Substitutions in a nanobody designed against SdhE

The starting design was a 123-residue nanobody modelled against the bacterial FAD assembly factor SdhE, where it lay across a mostly helical surface and made most of its contacts through CDR2.

Target sequence: MEHDLIVNHLTKLHWACRRGMLELDVLLGNFLKEAYPGLPVEEKKIFVELLECADTDLFAWLLGQEKPAEGKFAKITEAIRCHAQSRVQL

Starting nanobody: QVQLQESGGGLVQAGGSLRVSCAASGRLSRFLSVAWFRQAPGKEREFLAAMLINVFEVYGDSVRGRFTISRDYAKNSVDLQLDGLRPEDTAVYYCAASRSAIEYDSPEEYDYWGQGTQVTVSS

Structure prediction before any mutation:
């Protein structure tokens, strides 16, 4: 229920994407702006849950080489990484 | 300029299956949406399915449960499996790609289009 309310509140989502680490802030903020609005509702909820994870976990999964321990985050973390790569020209 | 090339169309009897493929001259991963549309003579282009951000599958209401979109990295393609085909599925099937994942079911959001592949379903 609380996650459903946050899913539709872009201002609150923008604040949740601010981790205080430049690379994470840019990566999450760009995804929120450019990809998140088009996601199916179920995947939007998973993104909101992902934002509740620790900064060290997010760094490891999105910028490092570790995969999430929880399988539910596998697609959304891959999507965030893919989105970041799509901004790089060949 | 990116080029998209559809293949796999043809003639099939009602109840049959076809697999259409959309291959790109460059990396498909640079697009946030790769989609399939179809257009029958005298009709508007109809959204069928899209692969969003290389991982999320979305479907139009008319084809949910019958068509399956998938990504093939080895072939650098986005494929659409067409099952349970009916004569009303007869159309030109188009692949399209966009650098946006927003409004993915609107043809106007797509910058790159293939030439189309004909699917004909006989009764």
């Amino acid at each position: 229920m609380e996650h459903d309310l946050i899913v539709n509140h872009l201002t609150k989502l923008h604040w949740a994407c601010r981790r205080g680490m430049l690379e994470l802030d840019v990566l999450l903020g760009n995804f929120l702006k450019e990809a998140y609005p088009g996601l199916p509702v179920e995947e939007k909820k998973i993104f909101v849950e992902l934002l509740e994870c620790a900064d060290t976990d997010l760094f490891a999964w999105l910028l490092g080489q570790e995969k999430p321990a929880e399988g539910k985050f596998a697609k959304i973390t891959e999507a965030i990484r893919c989105h970041a790569q799509s901004r790089v020209q060949l | 300029q990116v080029q998209l090339q559809e293949s796999g169309g043809g003639l099939v009897q009602a109840g049959g299956s076809l697999r259409v493929s959309c291959a790109a001259s460059g990396r498909l991963s640079r697009f946030l949406s790769v989609a399939w549309f179809r257009q029958a003579p005298g009709k508007e282009r109809e959204f069928l399915a899209a692969m969003l951000i290389n991982v999320f599958e979305v479907y139009g209401d008319s084809v949910r449960g019958r068509f399956t979109i998938s990504r093939d990295y080895a072939k650098n393609s986005v494929d659409l499996q067409l099952d349970g085909l009916r004569p009303e599925d007869t159309a030109v099937y188009y692949c399209a790609a966009s650098r946006s994942a927003i409004e993915y079911d609107s043809p106007e959001e797509y910058d790159y289009w293939g030439q189309g592949t004909q699917v004909t379903v006989s009764s």

Numbering here is sequential along each chain and follows no antibody scheme. In the nanobody's CDR2, I53 rested on target F31, A35, A79 and H83, V55 on E78 and A79, F56 on L39, E43, K75, I76 and A79, and V58 on the loop residue P40. L32 in CDR1 reached target H83, and I102 in CDR3 reached target P37.

All structures and binding effects below were computed, and only experiments could confirm them. Each variant was built on, and compared with, the best design up to that point, called the parent sequence.

The first substitution, L32->V, shortened the CDR1 leucine that leaned on target H83. Versus the parent sequence, it was predicted to bind far worse. No reliable pose emerged, so there were no new contacts to inspect. Valine branches right beside the backbone, which may have suited this loop poorly. L32 stayed.

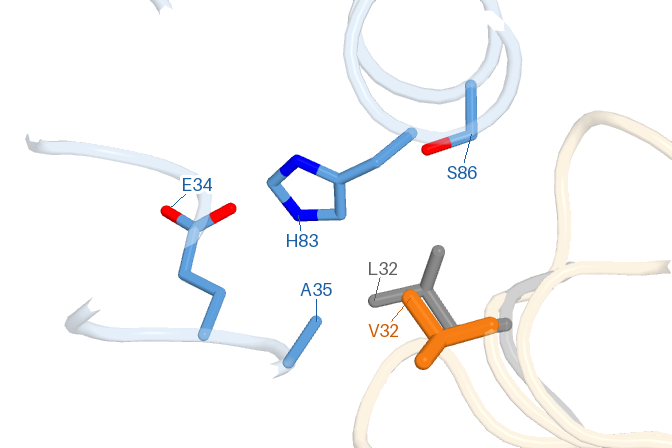
L32->V near target E34, A35, H83 and S86, with the old side chain gray, the new one orange and target residues blue. These views use one predicted model apiece and draw its polar contacts as dashes; the text goes by what most predictions agree on, which may be fewer bonds.

N54->S changed a CDR2 asparagine that only grazed target C82. In simulations of the complex, this variant was predicted to bind about as favorably as the parent sequence. Serine grazed C82 too, suggesting that either small polar residue could fill this marginal position. The substitution was not carried forward.

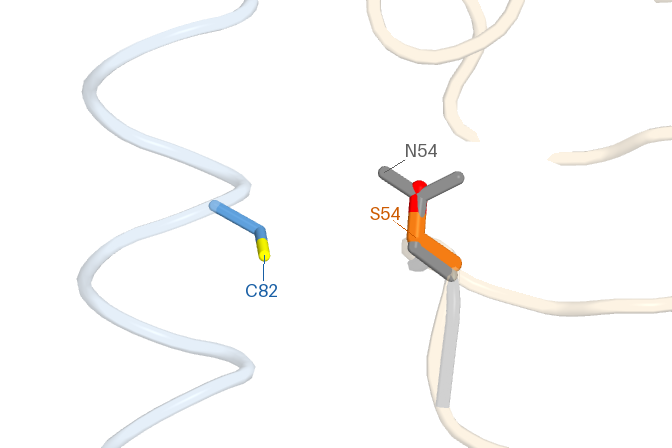
N54->S beside target C82.

L32->Y put an aromatic ring in place of the leucine against target H83. This variant was expected to bind better. Y32 lay against target A35 and G38 and hydrogen-bonded to the A35 backbone. Elsewhere, binder R30 gained a hydrogen bond to the target Q89 backbone, L52 met P40 and V55 met K75, while I53 let go of A35 and I102 of P37. Small residues like alanine and glycine leave the backbone accessible, which likely suited a flat ring with a polar tip. This became the parent sequence.

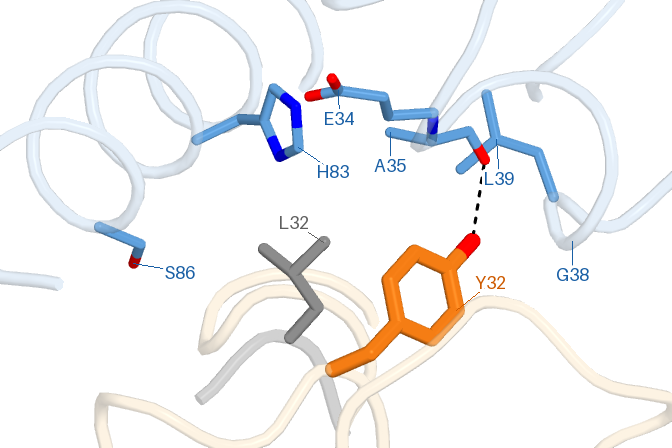
L32->Y with target E34, A35, G38, L39, H83 and S86.

I53->A trimmed the CDR2 isoleucine seated on target F31 and A79. Versus the parent sequence, predicted binding was far worse. A53 touched A79 and C82 but no longer F31, and the nanobody shifted. Its Y32 lost the A35 hydrogen bond and G38 contact and moved onto H83, while I102 met target E34 and P37. A methyl group was presumably too small to fill this hydrophobic spot, and I53 stayed.

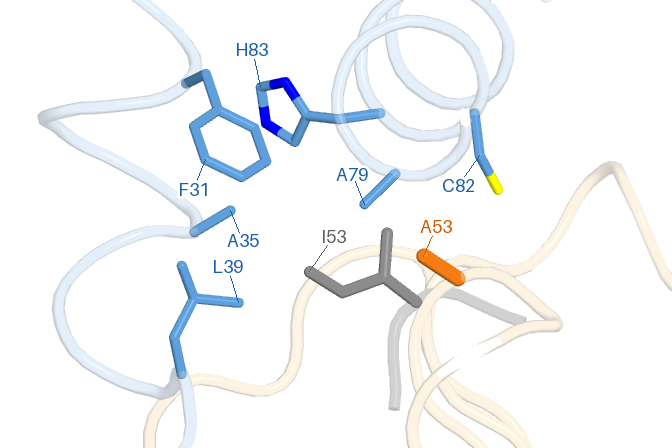
I53->A among target F31, A35, L39, A79, C82 and H83.

Y32->N replaced the tyrosine that covered target A35 and G38 and bonded to the A35 backbone. In simulations, the variant was predicted to bind less favorably than the parent sequence. N32 merely brushed E34 and A35. Binder A101 gained contact with A35, but R30 lost its bond to Q89 and V55 its contact with K75. Asparagine can form hydrogen bonds, yet it apparently lacked the ring's reach and surface. Y32 was kept.

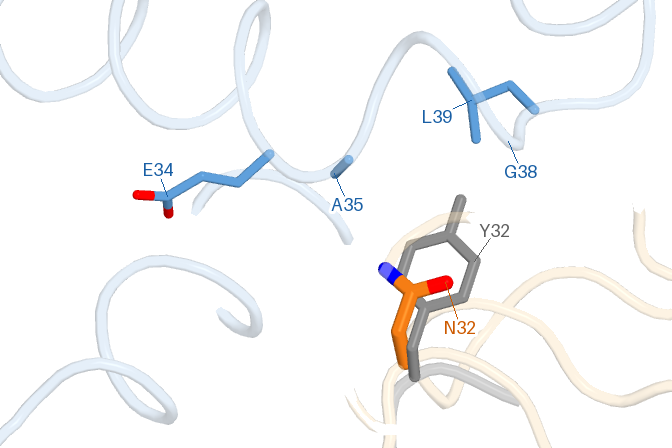
Y32->N next to target E34, A35, G38 and L39.

R30->Q removed the charge from a CDR1 residue that lay against target Q89 and hydrogen-bonded to its backbone. The variant was predicted to bind about equally well. Q30 made only a glancing contact with target S86, so the Q89 interaction seemed to be worth little, as is common when water can substitute for a polar partner. The parent sequence was unchanged.

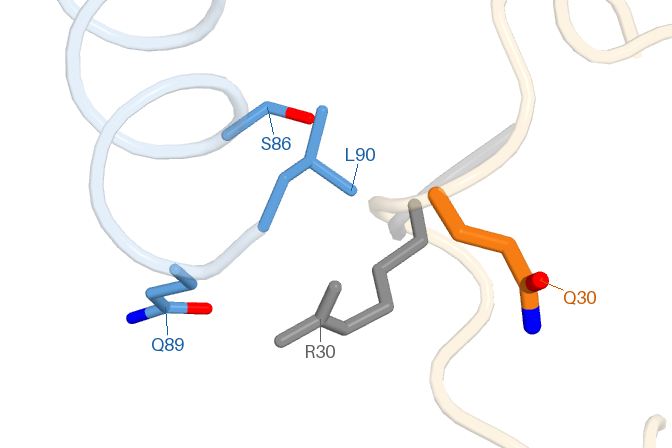
R30->Q with target S86, Q89 and L90.

A101->L enlarged a CDR3 alanine that lightly touched target E34, A35 and G38. Versus the parent sequence, it was computed to bind far worse. The nanobody could not be placed with confidence. Perhaps alanine faced the helix across a gap too narrow for leucine, since a light contact need not mean spare room. A101 stayed.

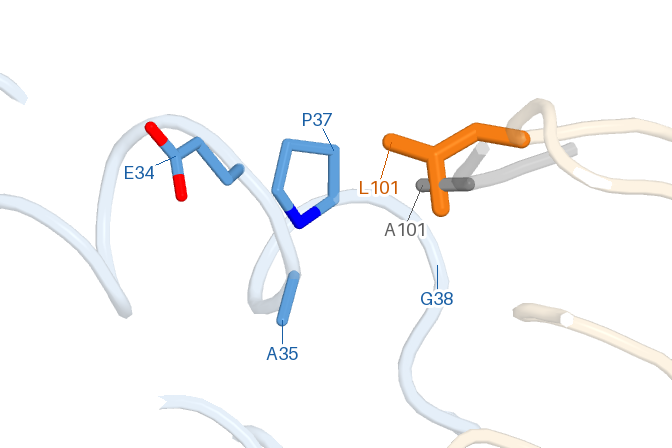
A101->L near target E34, A35, P37 and G38.

L52->N swapped the CDR2 leucine resting on target P40 for a polar residue of similar size. In simulations, this variant was predicted to bind far less favorably than the parent sequence and gave no dependable pose. Proline offers a nonpolar ring and no backbone NH, so an amide beside it may have given up water for little return. L52 was retained.

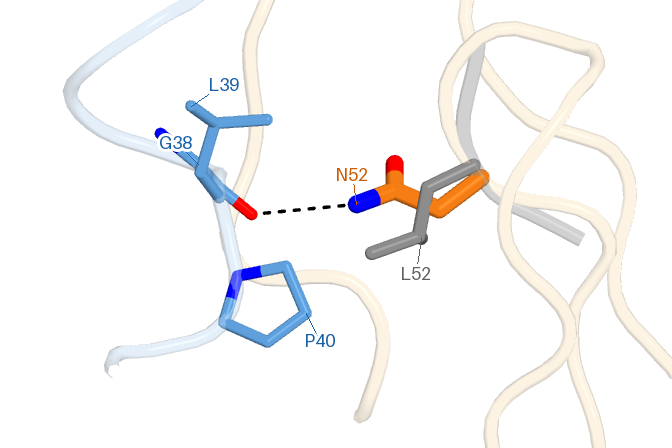
L52->N beside target G38, L39 and P40.

V55->S altered the CDR2 valine lying against target K75, E78 and A79. The variant was expected to bind far worse and was dropped. No trustworthy complex was obtained. Valine had likely covered A79 and the hydrocarbon stems of its charged neighbors, a job poorly suited to a small, polar serine.

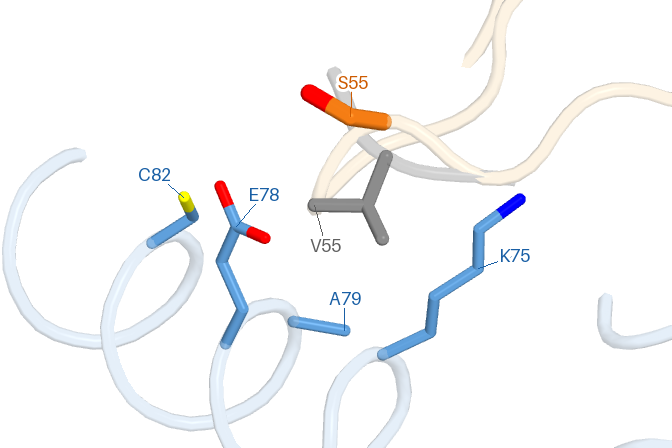
V55->S laid onto the earlier design's pose, with target K75, E78, A79 and C82.

L52->F placed a larger hydrophobic residue where leucine met target P40. Versus the parent sequence, modelled binding was worse. F52 sat on G38 instead, and the pose moved. Binder Y32 left A35 for H83 and S86, hydrogen-bonding to H83, and R30 lost its bond to Q89. The ring probably did not fit the original arrangement, implying that size mattered here as well as polarity. L52 stayed.

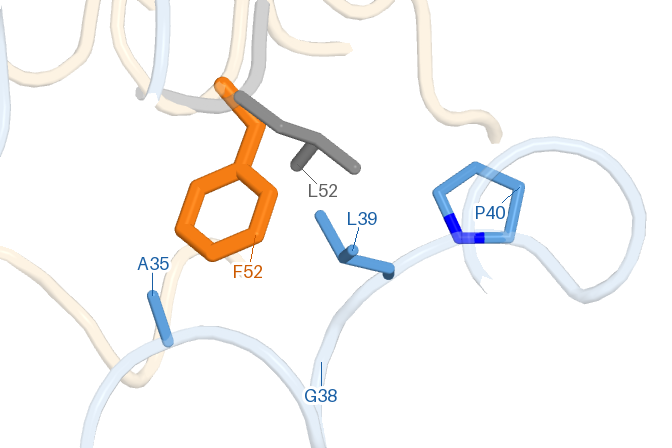
L52->F with target A35, G38, L39 and P40.

Y104->D replaced a CDR3 tyrosine that skimmed target G38 and P40. This variant was expected to bind worse. D104 had no consistent target contact, and the binder also lost R30's hydrogen bond to Q89 and V58's contact with P40. The tyrosine may have helped enclose the proline in a way a short, charged residue could not. Y104 was kept.

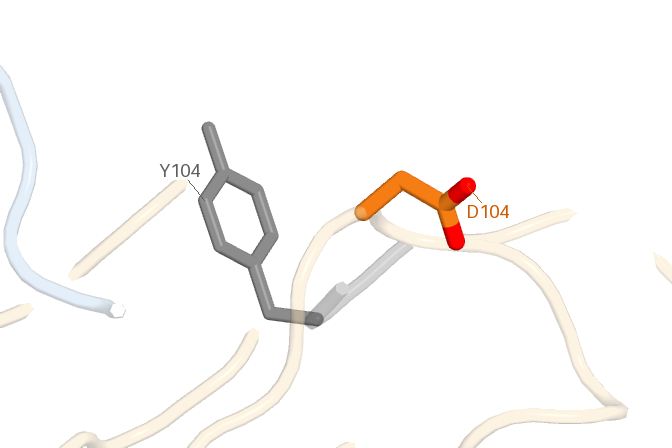
Y104->D with the old binder laid onto the new pose and no target residue close enough to draw.

R30->K, L52->V and V58->L came together, changing the arginine bonded to target Q89 and the leucine and valine on target P40. Versus the parent sequence, the combination was predicted to bind far worse. K30 touched Q89 without the hydrogen bond, L58 still met P40, and V52 had no lasting contact. Lost reach at position 52 was a plausible cause, but the effects could not be separated. None was carried forward.

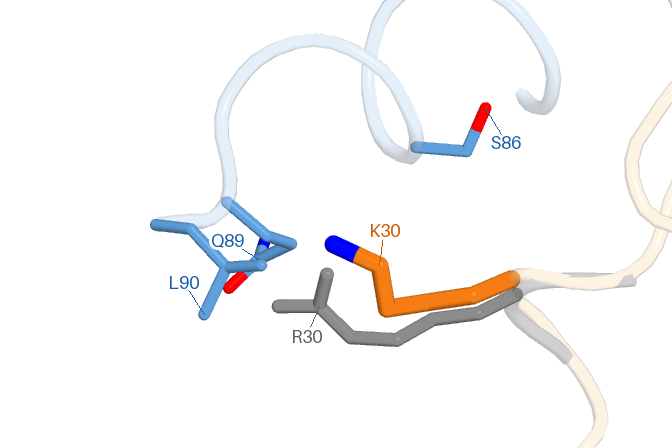
R30->K near target S86, Q89 and L90.

Another variant combined L52->E, at the leucine on target P40, with A101->I and I102->F in CDR3, where A101 brushed target E34, A35 and G38 and I102 brushed G38. In simulations, it was predicted to bind far less favorably than the parent sequence, with no credible placement. Charge beside the proline or bulk against the helix could each have hurt, consistent with the earlier single substitutions at 52 and 101. The set was discarded.

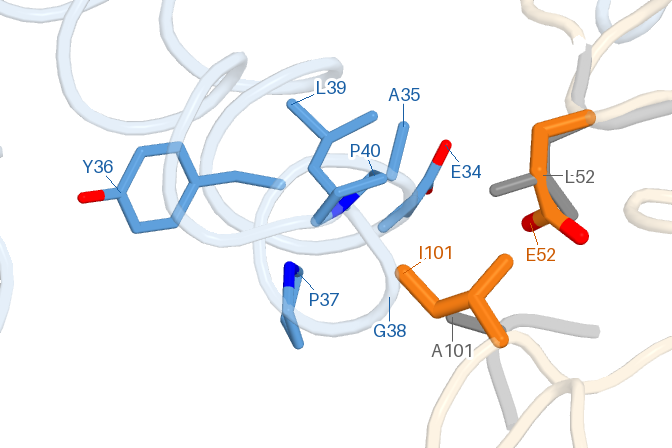
A101->I and L52->E laid onto the earlier design's pose, with target E34 through P40.

V58->F enlarged the CDR2 valine touching target P40. The variant was computed to bind worse. F58 still contacted P40, but binder L52 no longer did, suggesting that the ring had crowded its neighbor off the proline. V58 stayed.

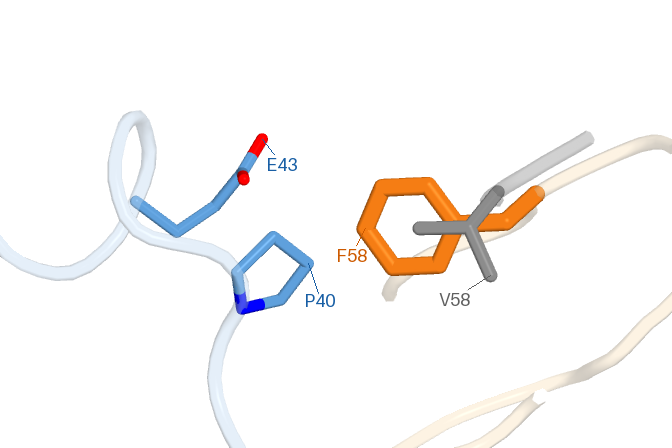
V58->F beside target P40 and E43.

R30->S cut back the arginine that reached target Q89 and its backbone. Versus the parent sequence, predicted binding was about the same. Like glutamine, serine only skimmed target S86, which strengthened the inference that this position contributed little. R30 remained.

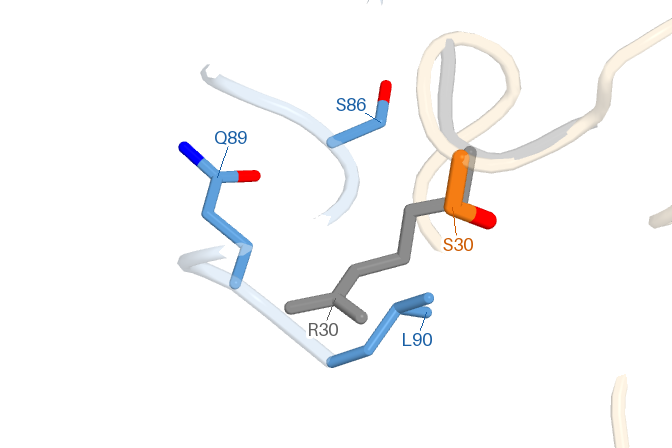
R30->S with target S86, Q89 and L90.

F56->I replaced the CDR2 ring that spanned target L39, E43, K75, I76 and A79. In simulations, this variant was predicted to bind more favorably than the parent sequence. I56 settled against P40, E43 and A79. Target K75 gained a salt bridge with binder E57 and a hydrogen bond with the V55 backbone, in place of its packing against V55, while binder Y104 took over from L52 on P40. The smaller side chain may have let its neighbors seat better. This became the parent sequence.

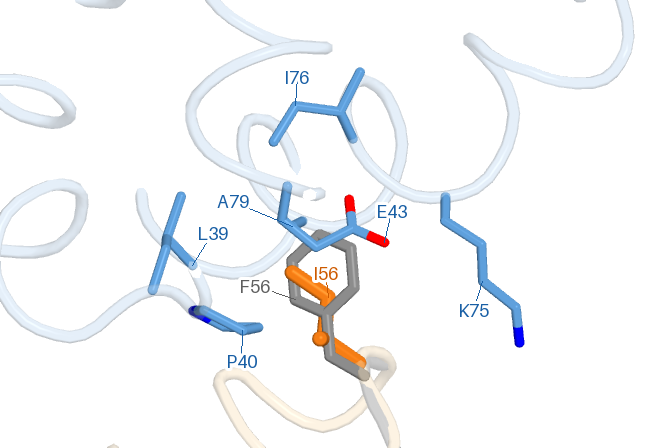
F56->I among target L39, P40, E43, K75, I76 and A79.

L52->I, I53->L and I102->G were made together. By then L52 only grazed target G38 and P40, I53 rested on F31, A79 and H83, and I102 grazed G38. The variant was computed to bind better and became the parent sequence. I52 lightly touched G38, L39 and P40, while L53 and G102 kept their predecessors' partners. Hydrogen bonds from binder Y32 to the target L39 backbone and from the V55 backbone to K75 were lost. These contacts did not explain the gain, and no single substitution could be credited.

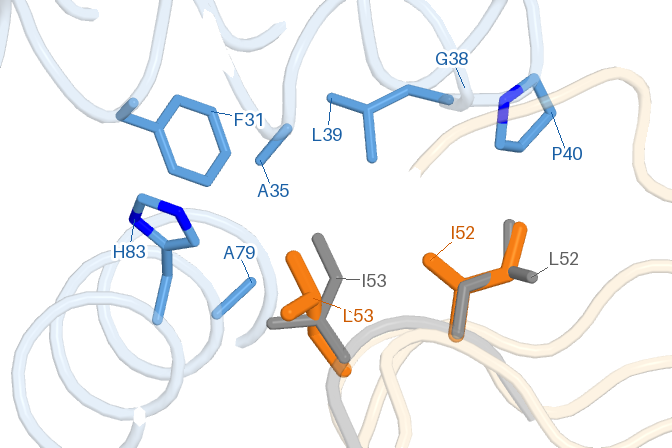
I53->L and L52->I with target F31, A35, G38, L39, P40, A79 and H83.

Y32->L restored the original leucine in place of the tyrosine that lay on target A35 and G38 and bonded to the A35 backbone. Versus the parent sequence, it was predicted to bind worse. L32 still touched A35 but lost G38 and the hydrogen bond. Binder S29 gained a hydrogen bond to target Q89 and A101 met P37, apparently too little compensation for the tyrosine. Y32 stayed.

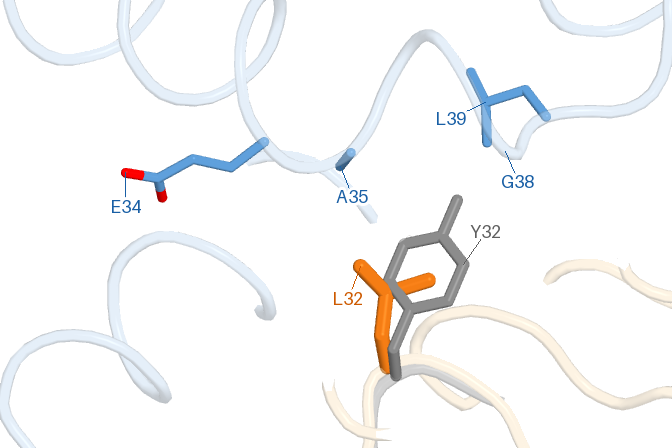
Y32->L next to target E34, A35, G38 and L39.

I56->H, V58->Y and A101->Q jointly changed the isoleucine on target P40, E43 and A79, the valine on P40 and the alanine now resting on A35. In simulations, the variant was predicted to bind far less favorably than the parent sequence and yielded no reliable pose. Larger, more polar residues likely disrupted these close nonpolar contacts, though their individual shares were unknown. None was kept.

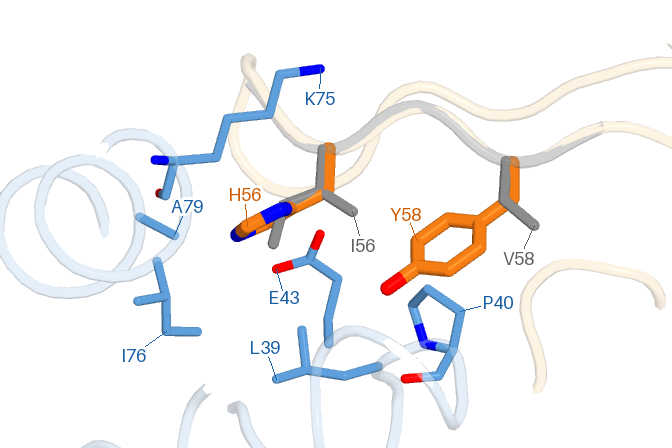
I56->H and V58->Y laid onto the earlier design's pose, with target L39, P40, E43, K75, I76 and A79.

The best design overall carried L32->Y, L52->I, I53->L, F56->I and I102->G. It had a confidently modelled interface and was predicted to bind far better than the starting nanobody.

Final sequence: QVQLQESGGGLVQAGGSLRVSCAASGRLSRFYSVAWFRQAPGKEREFLAAMILNVIEVYGDSVRGRFTISRDYAKNSVDLQLDGLRPEDTAVYYCAASRSAGEYDSPEEYDYWGQGTQVTVSS

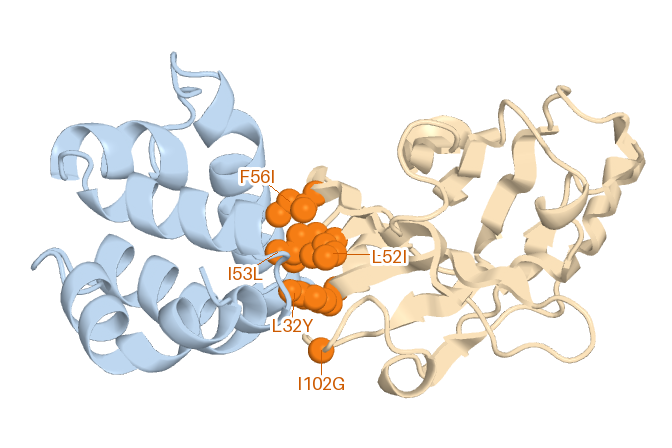
The whole final complex, with the target pale blue, the binder pale orange and side chains that differ from the start as orange spheres.

For this face of SdhE, the predictions favored a CDR2 built around medium-sized aliphatic side chains: L53 on target F31, A79 and H83, V55 on E78 and A79, I56 on P40, E43 and A79, and V58 on P40, with leucine or isoleucine at binder position 52. Around that core, they favored tyrosine at 32 to cover target A35 and G38 and bond to the backbone, a small alanine at 101 against A35, and tyrosine at 104 beside P40. Binder E57 paired with target K75, although it was never varied. Positions 30 and 54 tolerated the polar replacements tried singly.

The predictions argued against shrinking binder position 53 to alanine, putting polar residues at 52 or 55, replacing the tyrosine at 32 or 104, and adding bulk at 101. They also preferred aliphatic residues to phenylalanine at 52, 56 and 58, so around the target's P40 loop a close fit appeared to matter more than a large hydrophobic side chain.